The target is a trehalose utilisation protein from Bacillales, and the binder is a nanobody (VHH). The site is a surface built mainly from loops and strands, with a small contribution from a helix.

Target sequence: MKSIYAIVGDYYHAEEPIRQSLNLAMKPLIDSGSYTLEYISAEELMERLATKPAAVILFKEDRINPKDEIIQSWLTEDISAAIVRYVEEGGGFLNWHSGLASYPPDSAFVNMLRGYFISHPPKNQVVRYQGTLPLDNSKEGSKEITFEIMDEHYFVSCDEANTSVFLRSASIDGSSIAGWQHPFGQGKVCCVTPAHNKEGLLHDSMIELLQSSVQAVL

Starting nanobody sequence: QVQLVESGGGLVQAGGSLRLSCAASGFTSPRRFPRWYRQAPGKEREWVAAIIWKTGSTYYADSVKGRFTISRDNAKNTVYLQMNSLKPEDTAVYYCNVREYLGSGRYKDYWGQGTQVTVSA

Predicted structure:
């Protein structure tokens, strides 16, 4: 039995809808007895990485206090280096929605992700996501996924030459990459941009995407 | 005392060019992340371009890729935004922003007062 740790929730993202979404996506893995899911705090991460979990899931932006004049980051350079080392040594890392936000673009962490959050329009939009599920790259006819949610439209920058893009997003505000994955050292990285609100997080296709994305880093 | 002063805005015809400057002073840290934002009438402020001060790596919003170039001059502590092939939808107040990393996981954002860019049809 292998452990999966999740760090979810921040100033702008209530923890409960995120847990509901991830619990649904993880249910088959948990019920099989192959994995356990444990929600941990950002403060526990350094100690918990030493236990060599099968994967870490992050839905938390960098800023502890985004409304203040002087911002405190939770992801210090030491924590950033520890995450990168953990993944290089075989760990799985799923970076989900706000797990892309506010991190310094020159950090080892963002370099590992090969992408980062640029912005979102302030108004929610109907956002169409289209692509394939990241579960099984080797099979002919990888499963396609298409869905729409009324949500924040995340725009990202992505190092497309050094990663595999599997999902894209579009709205009246433009288009963006919305999901990418790549090996990193002996480990695996997957990043997905949906979703902000409860309705988006609990959409059936979002649950399917999330389940596949977790499996992609295992 | 950190000061950011934008300049170079003005009125230009569609297809024309402008170069914005952001003169910066008073920073105590060499680790900085300059960015340009803009705010069109009746719209929210949106990100336009960014440059990592140390490496010179540049990043752009999709709406301006290929038309705008961000750069910096270390000696003058100045960030530039070269705007080519301007369109009426580029009309906005352009703001310089610099994030200064203070160490120990702390950082602070600084904003200029903005400079108006108007692109006529």
């Amino acid at each position: 039995m292998k452990s999966i740790y999740a760090i979810v929730g921040d100033y702008y993202h209530a923890e409960e809808p995120i847990r509901q979404s991830l619990n649904l996506a993880m249910k088959p893995l948990i019920d099989s007895g192959s994995y356990t899911l444990e929600y941990i705090s950002a403060e526990e991460l350094m100690e918990r990485l030493a236990t060599k979990p099968a994967a870490v899931i992050l839905f938390k932006e960098d800023r502890i206090n985004p409304k203040d004049e002087i911002i405190q980051s939770w992801l210090t350079e030491d924590i950033s280096a520890a995450i990168v080392r953990y993944v290089e040594e075989g760990g799985g890392f799923l970076n989900w929605h706000s797990g892309l936000a506010s991190y310094p673009p020159d950090s080892a962490f963002v370099n590992m992700l090969r992408g980062y959050f640029i912005s979102h329009p302030p108004k929610n939009q109907v956002v169409r996501y289209q692509g394939t599920l990241p579960l099984d790259n080797s099979k002919e006819g990888s499963k396609e996924i298409t869905f729409e949610i009324m949500d924040e439209h995340y725009f990202v920058s992505c190092d497309e030459a050094n990663t595999s893009v599997f999902l894209r997003s579009a709205s009246i505000d433009g288009s963006s990459i919305a999901g990418w994955q790549h090996p990193f050292g002996q480990g695996k990285v997957c990043c997905v941009t949906p979703a902000h609100n409860k309705e988006g997080l609990l959409h059936d296709s979002m649950i399917e995407l999330l389940q596949s994305s977790v499996q992609a880093v295992l | 005392q950190v000061q950011l002063v934008e300049s170079g805005g003005g009125l230009v015809q569609a297809g024309g060019s402008l170069r914005l400057s952001c003169a910066a002073s008073g920073f105590t840290s060499p680790r900085r992340f300059p960015r340009w934002y803009r705010q069109a009438p009746g719209k929210e402020r949106e990100w336009v371009a960014a440059i990592i001060w140390k490496t010179g790596s540049t990043y752009y919003a999709d709406s301006v890729k290929g038309r705008f170039t961000i750069s910096r001059d270390n000696a003058k502590n100045t960030v530039y935004l070269q705007m080519n092939s301007l369109k009426p939808e580029d009309t906005a107040v352009y703001y310089c922003n610099v994030r200064e990393y203070l160490g120990s996981g702390r950082y602070k954002d600084y904003w200029g007062q903005g400079t108006q860019v108007t692109v006529s049809a």

All structures and outcomes described here are computed predictions, and none is an experimental measurement. Residues are numbered sequentially along each chain, without an antibody numbering scheme.

In the starting model, the binder's CDR3 forms backbone hydrogen bonds with target Ile71 and Ser73, and its CDR1 and CDR2 meet the target loop around Pro105. Framework residues Trp47 and Glu44 rest against target Ile118 and Pro122, respectively. Each candidate carries replacements in the binder and is compared with the incumbent, the best design so far, from which it is made.

In the Arg31Gln and Tyr107Trp candidate, predicted binding is weaker than in the incumbent. Arg31 in CDR1 originally forms salt bridges with target Glu77 and Asp106, while Tyr107 in CDR3 lies against target Arg63 and Ile71 and shares a backbone hydrogen bond with the latter. Neutral glutamine cannot form a salt bridge, but the candidate has no reliable modelled complex, and the effects of the replacements cannot be separated.

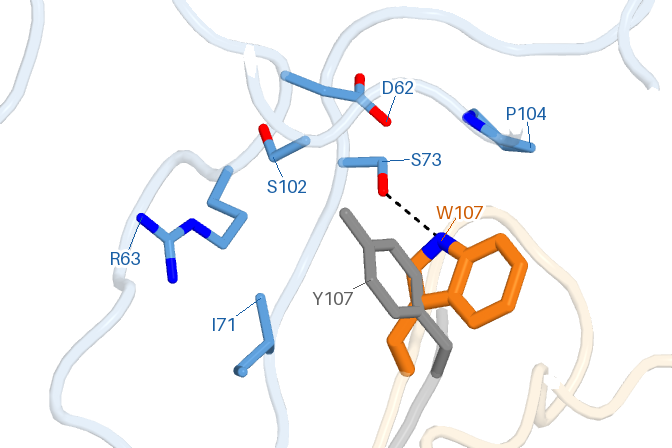
Tyr107Trp is shown with the old side chain in gray, the new one in orange, and target residues including Arg63, Ile71 and Ser73 in blue. Each close-up shows one of several predicted models, with close polar atoms joined by dashes; the text counts only contacts that most of the models share.

For Leu102Trp with Arg106His, both in CDR3, the binding prediction is approximate parity with the incumbent. Position 102 only grazes target Ile70 with either side chain. His106 keeps the arginine's contact with target Ile70 and adds Gln72, but the backbones of binder Ser104 and Gly105 lose their hydrogen bonds to that glutamine. These changes may offset each other, and the starting design stays.

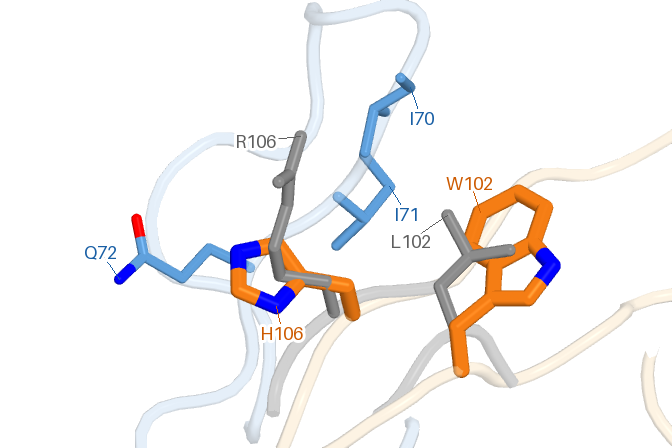
Arg106His and Leu102Trp are shown beside target Ile70, Ile71 and Gln72.

After Arg31Asn and Tyr107Arg, the binder is predicted to hold the target more loosely than the incumbent does. Asparagine removes the charge that pairs with target Glu77 and Asp106, and Arg107 puts a positive charge where tyrosine meets target Arg63. Either could be unfavorable, although no dependable structure is available to check this.

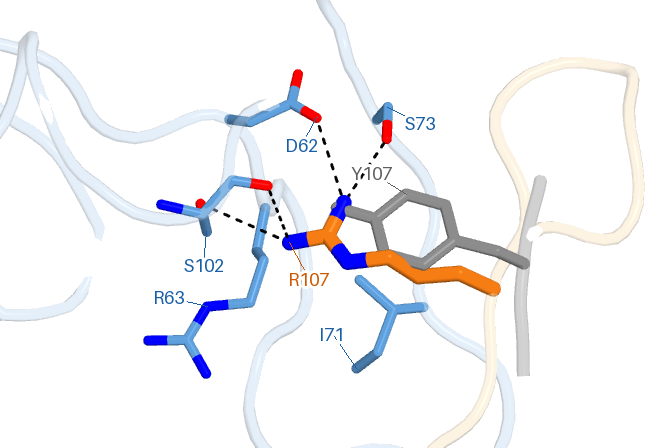
Tyr107Arg is shown near target Asp62, Arg63 and Ile71.

In the Lys108Asn candidate, computed binding is far weaker than in the incumbent. Lys108 in CDR3 lies along target Glu69 and forms a salt bridge with it. The candidate's placement is uncertain, but the shorter, neutral asparagine plausibly lacks both the reach and the charge for this pairing.

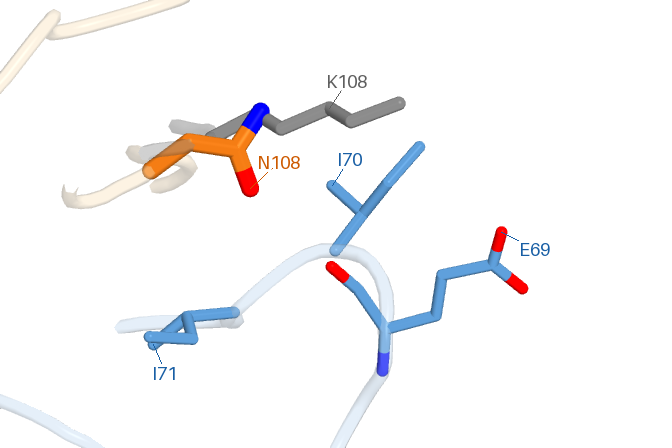
Lys108Asn is shown with target Glu69, Ile70 and Ile71.

For Tyr101Lys, the predicted result is a loss of binding relative to the incumbent. The ring of Tyr101 in CDR3 sits against target Pro104, a common and favorable arrangement for aromatic residues and proline. Flexible, charged lysine offers no comparable flat face, which may explain the loss, though its own contacts cannot be assigned.

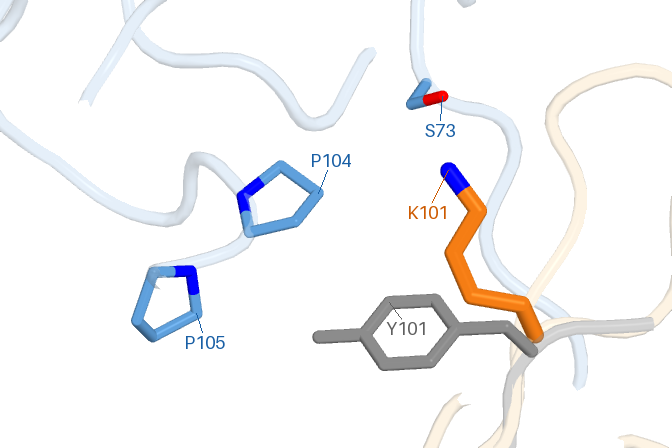
Tyr101Lys is shown with target Ser73, Pro104 and Pro105.

After Tyr101Pro and Lys108Gly, the binder is expected to hold the target far more loosely than the incumbent does. The replacements remove both the ring on target Pro104 and the charge facing target Glu69. Proline and glycine could also disturb the shape of CDR3, but no trustworthy pose emerges to distinguish these causes.

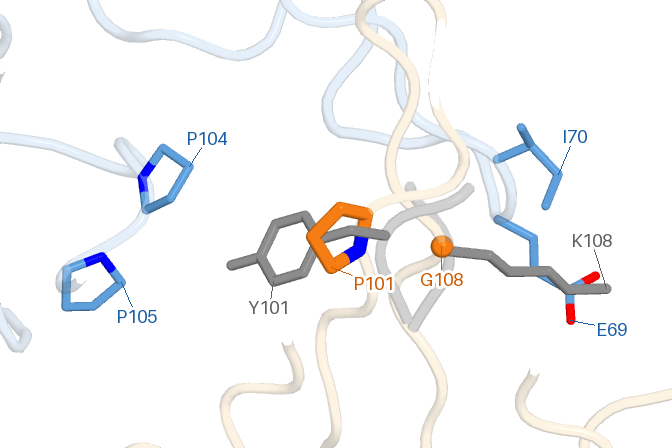
Lys108Gly and Tyr101Pro are shown with target Glu69, Ile70, Pro104 and Pro105.

In the Arg31Tyr candidate, modelled binding is far weaker than in the incumbent. The complex is again unresolved, but here position 31 changes alone. The outcome suggests that the acidic patch of target Glu77 and Asp106 needs a long, positive partner, consistent with the losses in the candidates carrying glutamine or asparagine there.

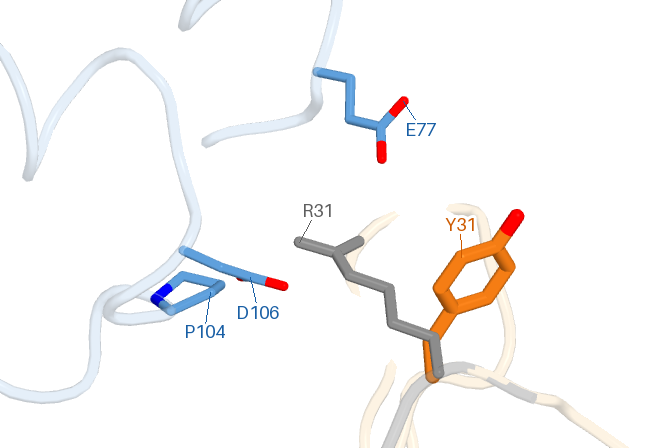
Arg31Tyr, laid onto the earlier design's pose, is shown with target Glu77, Pro104 and Asp106.

For Lys108His, the prediction is a loss of binding relative to the incumbent. Histidine still touches target Glu69 and also reaches Ile70, but the salt bridge disappears, as expected of a mostly neutral side chain. The retained packing may be why it costs less than asparagine.

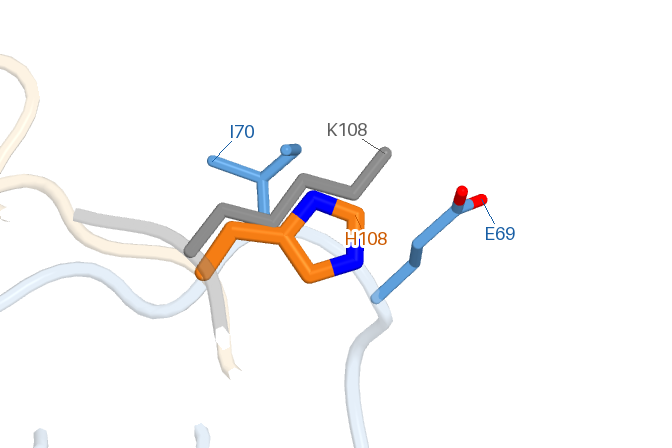
Lys108His is shown beside target Glu69 and Ile70.

After Tyr59Asp, the binder is predicted to hold the target more tightly than the incumbent does. Tyr59 in CDR2 simply leans on target Tyr116, whereas aspartate hydrogen-bonds to target Tyr116 and Ser157 and contacts Ile118. A compact carboxylate appears well matched to these hydroxyl groups. Elsewhere, binder Phe33 gains contact with target Asp106, and binder Lys108 with target Ile70. This candidate becomes the incumbent.

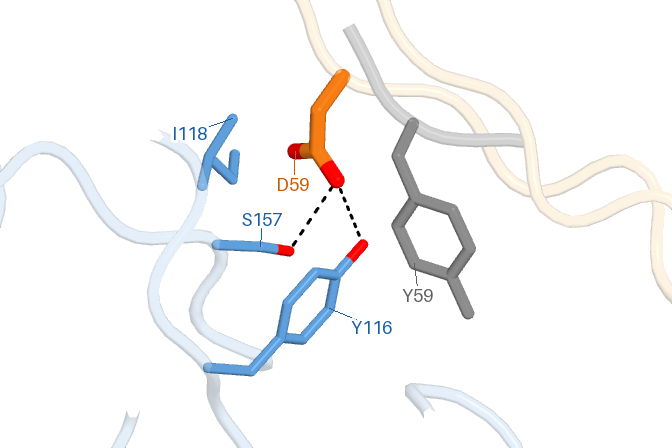
Tyr59Asp is shown with target Tyr116, Ile118 and Ser157.

In the Phe33Tyr candidate, computed binding is stronger than in the incumbent. This CDR1 ring stays on target Pro105 but loses contact with Asp106, and binder Lys108 no longer touches target Ile70. The added hydroxyl makes no modelled hydrogen bond to the target, so the contacts do not explain the gain. Tyr33 is carried forward with Asp59.

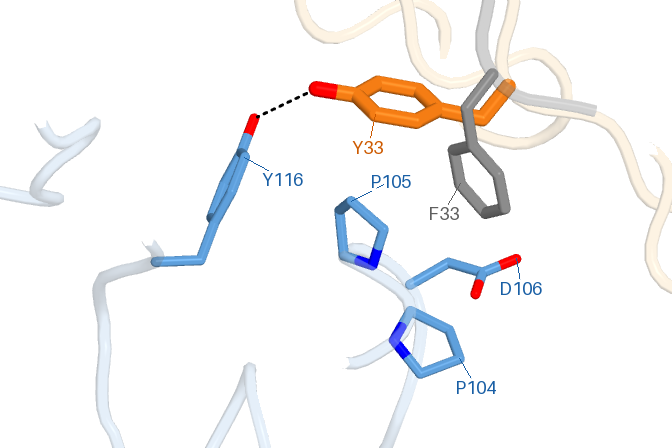
Phe33Tyr is shown with target Pro104, Pro105, Asp106 and Tyr116.

For Asp59Trp with Tyr107Trp, the result is a predicted loss of binding relative to the incumbent. Trp59 gives up the aspartate's hydrogen bonds and its contact with target Ile118, resting on target Pro105 instead. Trp107 keeps the backbone bond to target Ile71 but trades packing against Arg63 and Ile71 for contact with Pro104 and a hydrogen bond to Ser73. Binder Tyr33 and Ile52 gain contacts with target Asp106, while binder Arg31 loses its salt bridge to that residue and binder Tyr101 leaves target Pro104. The bulky rings seem to displace more useful interactions than they supply.

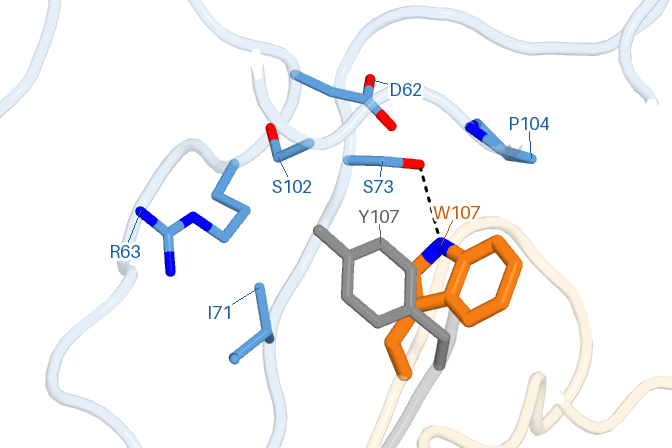
Tyr107Trp is shown among target Arg63, Ile71, Ser73 and Pro104.

After Arg106Ile and Tyr107Ile, the binder is expected to hold the target more tightly than the incumbent does. Ile106 preserves the contact with target Ile70. Ile107 keeps the backbone bond and packing with target Ile71, and touches Ser73 in place of Arg63. Binder Tyr101 gains contact with target Tyr103 and Pro105, while binder Lys108 loses its packing and salt bridge with target Glu69, so that pairing appears dispensable in this setting. Beta-branched isoleucine favors an extended backbone and may support the strand-like pairing, although neither replacement can be credited alone. Both pass into the incumbent.

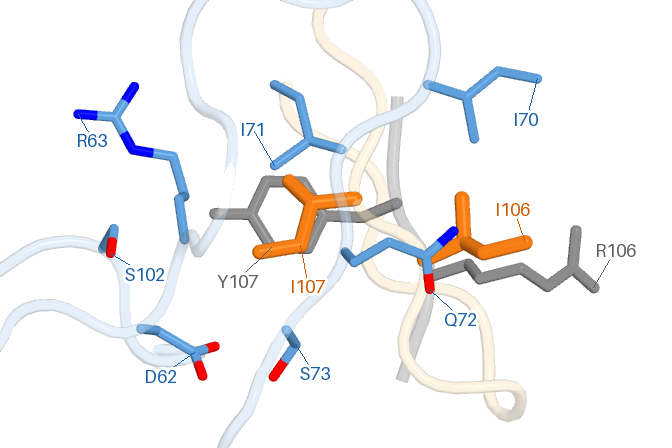
Tyr107Ile and Arg106Ile are shown with target Arg63, Ile70, Ile71, Gln72 and Ser73.

In the Ile107Trp candidate, predicted binding is far weaker than in the incumbent. Tryptophan retains the interactions with target Ile71, hydrogen-bonds to Ser73 and reaches Pro104. Binder Tyr33, Gly105 and Lys108 also gain contacts, but binder Arg31 loses its packing against target Pro104 and Asp106, and binder Ile52 leaves target Tyr116. The large indole may crowd its surroundings, though the contacts do not fully account for so large a loss.

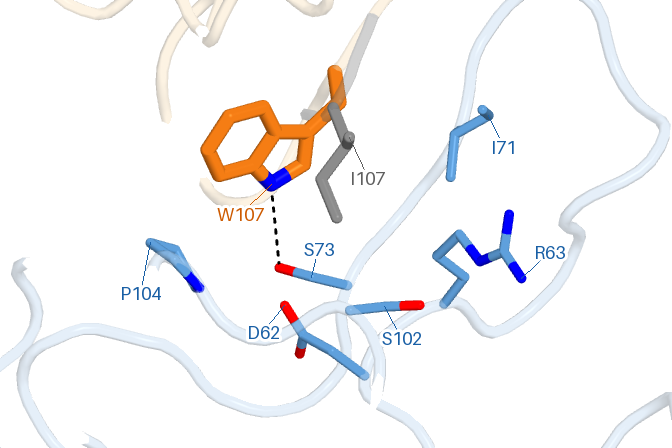
Ile107Trp is shown near target Ile71, Ser73 and Pro104.

For Asp59Trp alone, the computed result is a large loss of binding relative to the incumbent. Tryptophan lies across target Tyr116, Ile118 and Ser157 and still hydrogen-bonds to Ser157, but the bond to Tyr116 is gone, as is the packing of binder Arg31 against target Asp106. Since tyrosine also fares worse than aspartate here, a small, charged acceptor seems to suit this spot better than an aromatic surface.

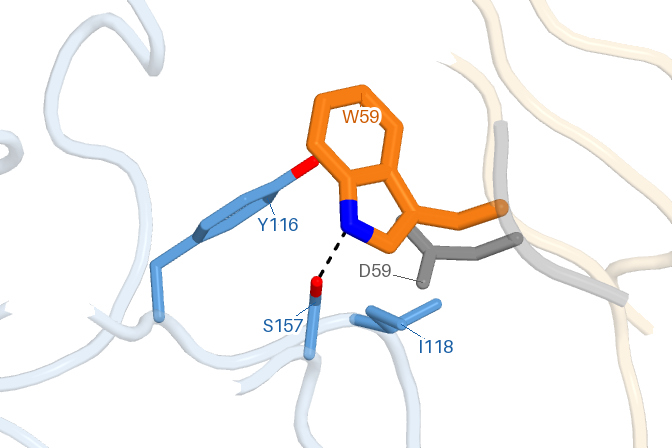
Asp59Trp is shown with target Tyr116, Ile118 and Ser157.

After Asp59Trp and Ile107Trp together, the binder is predicted to hold the target far more loosely than the incumbent does. No reliable complex shows what becomes of the contacts around target Tyr116 and Ile71. Each replacement is unfavorable alone, and combining them brings no rescue.

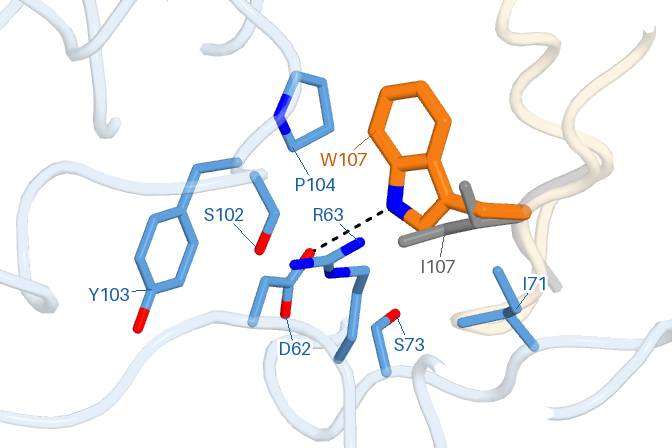
Ile107Trp is shown with target Arg63, Ile71, Ser73, Tyr103 and Pro104.

The best design overall carries Phe33Tyr, Tyr59Asp, Arg106Ile and Tyr107Ile. Its predicted binding is far stronger than that of the starting nanobody, and its interface is modelled with confidence.

Final nanobody sequence: QVQLVESGGGLVQAGGSLRLSCAASGFTSPRRYPRWYRQAPGKEREWVAAIIWKTGSTDYADSVKGRFTISRDNAKNTVYLQMNSLKPEDTAVYYCNVREYLGSGIIKDYWGQGTQVTVSA

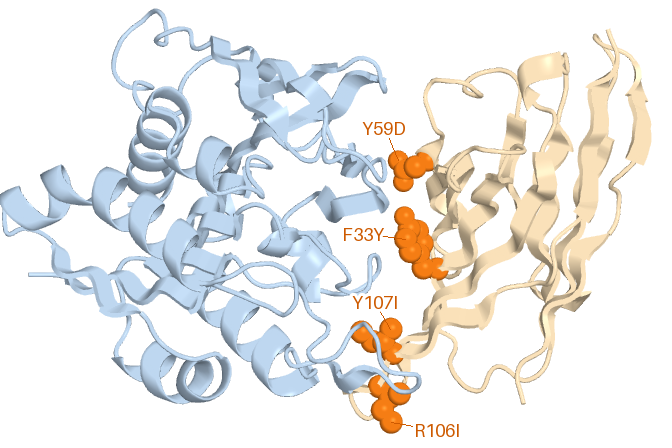
The final complex is shown with the target in pale blue, the binder in pale orange, and the side chains that differ from the start as orange spheres.

Against this target, the predictions favor a binder with arginine at position 31, facing target Glu77 and Asp106, and aspartate at 59, accepting hydrogen bonds from target Tyr116 and Ser157. They favor tyrosines at binder positions 33 and 101 against the target's Pro104 and Pro105 loop. In CDR3, they favor backbone pairing of positions 105 and 107 with target Ser73 and Ile71, with isoleucines at 106 and 107, a benefit seen for the pair together. Binder Glu44, Trp47 and Ile52 supply further packing, and binder Asp62 hydrogen-bonds to the backbone of target Ser175, but these positions are untested, as is binder Arg99, which sits near the like charge of target Arg63.

The predictions disfavor removing the positive charge at binder position 31, replacing the ring at 101 with lysine, and placing a large aromatic residue at 59 or tryptophan at 107, even where the bulk adds contacts. Lysine remains the preferred residue among those tried at 108, although the best design does without its salt bridge.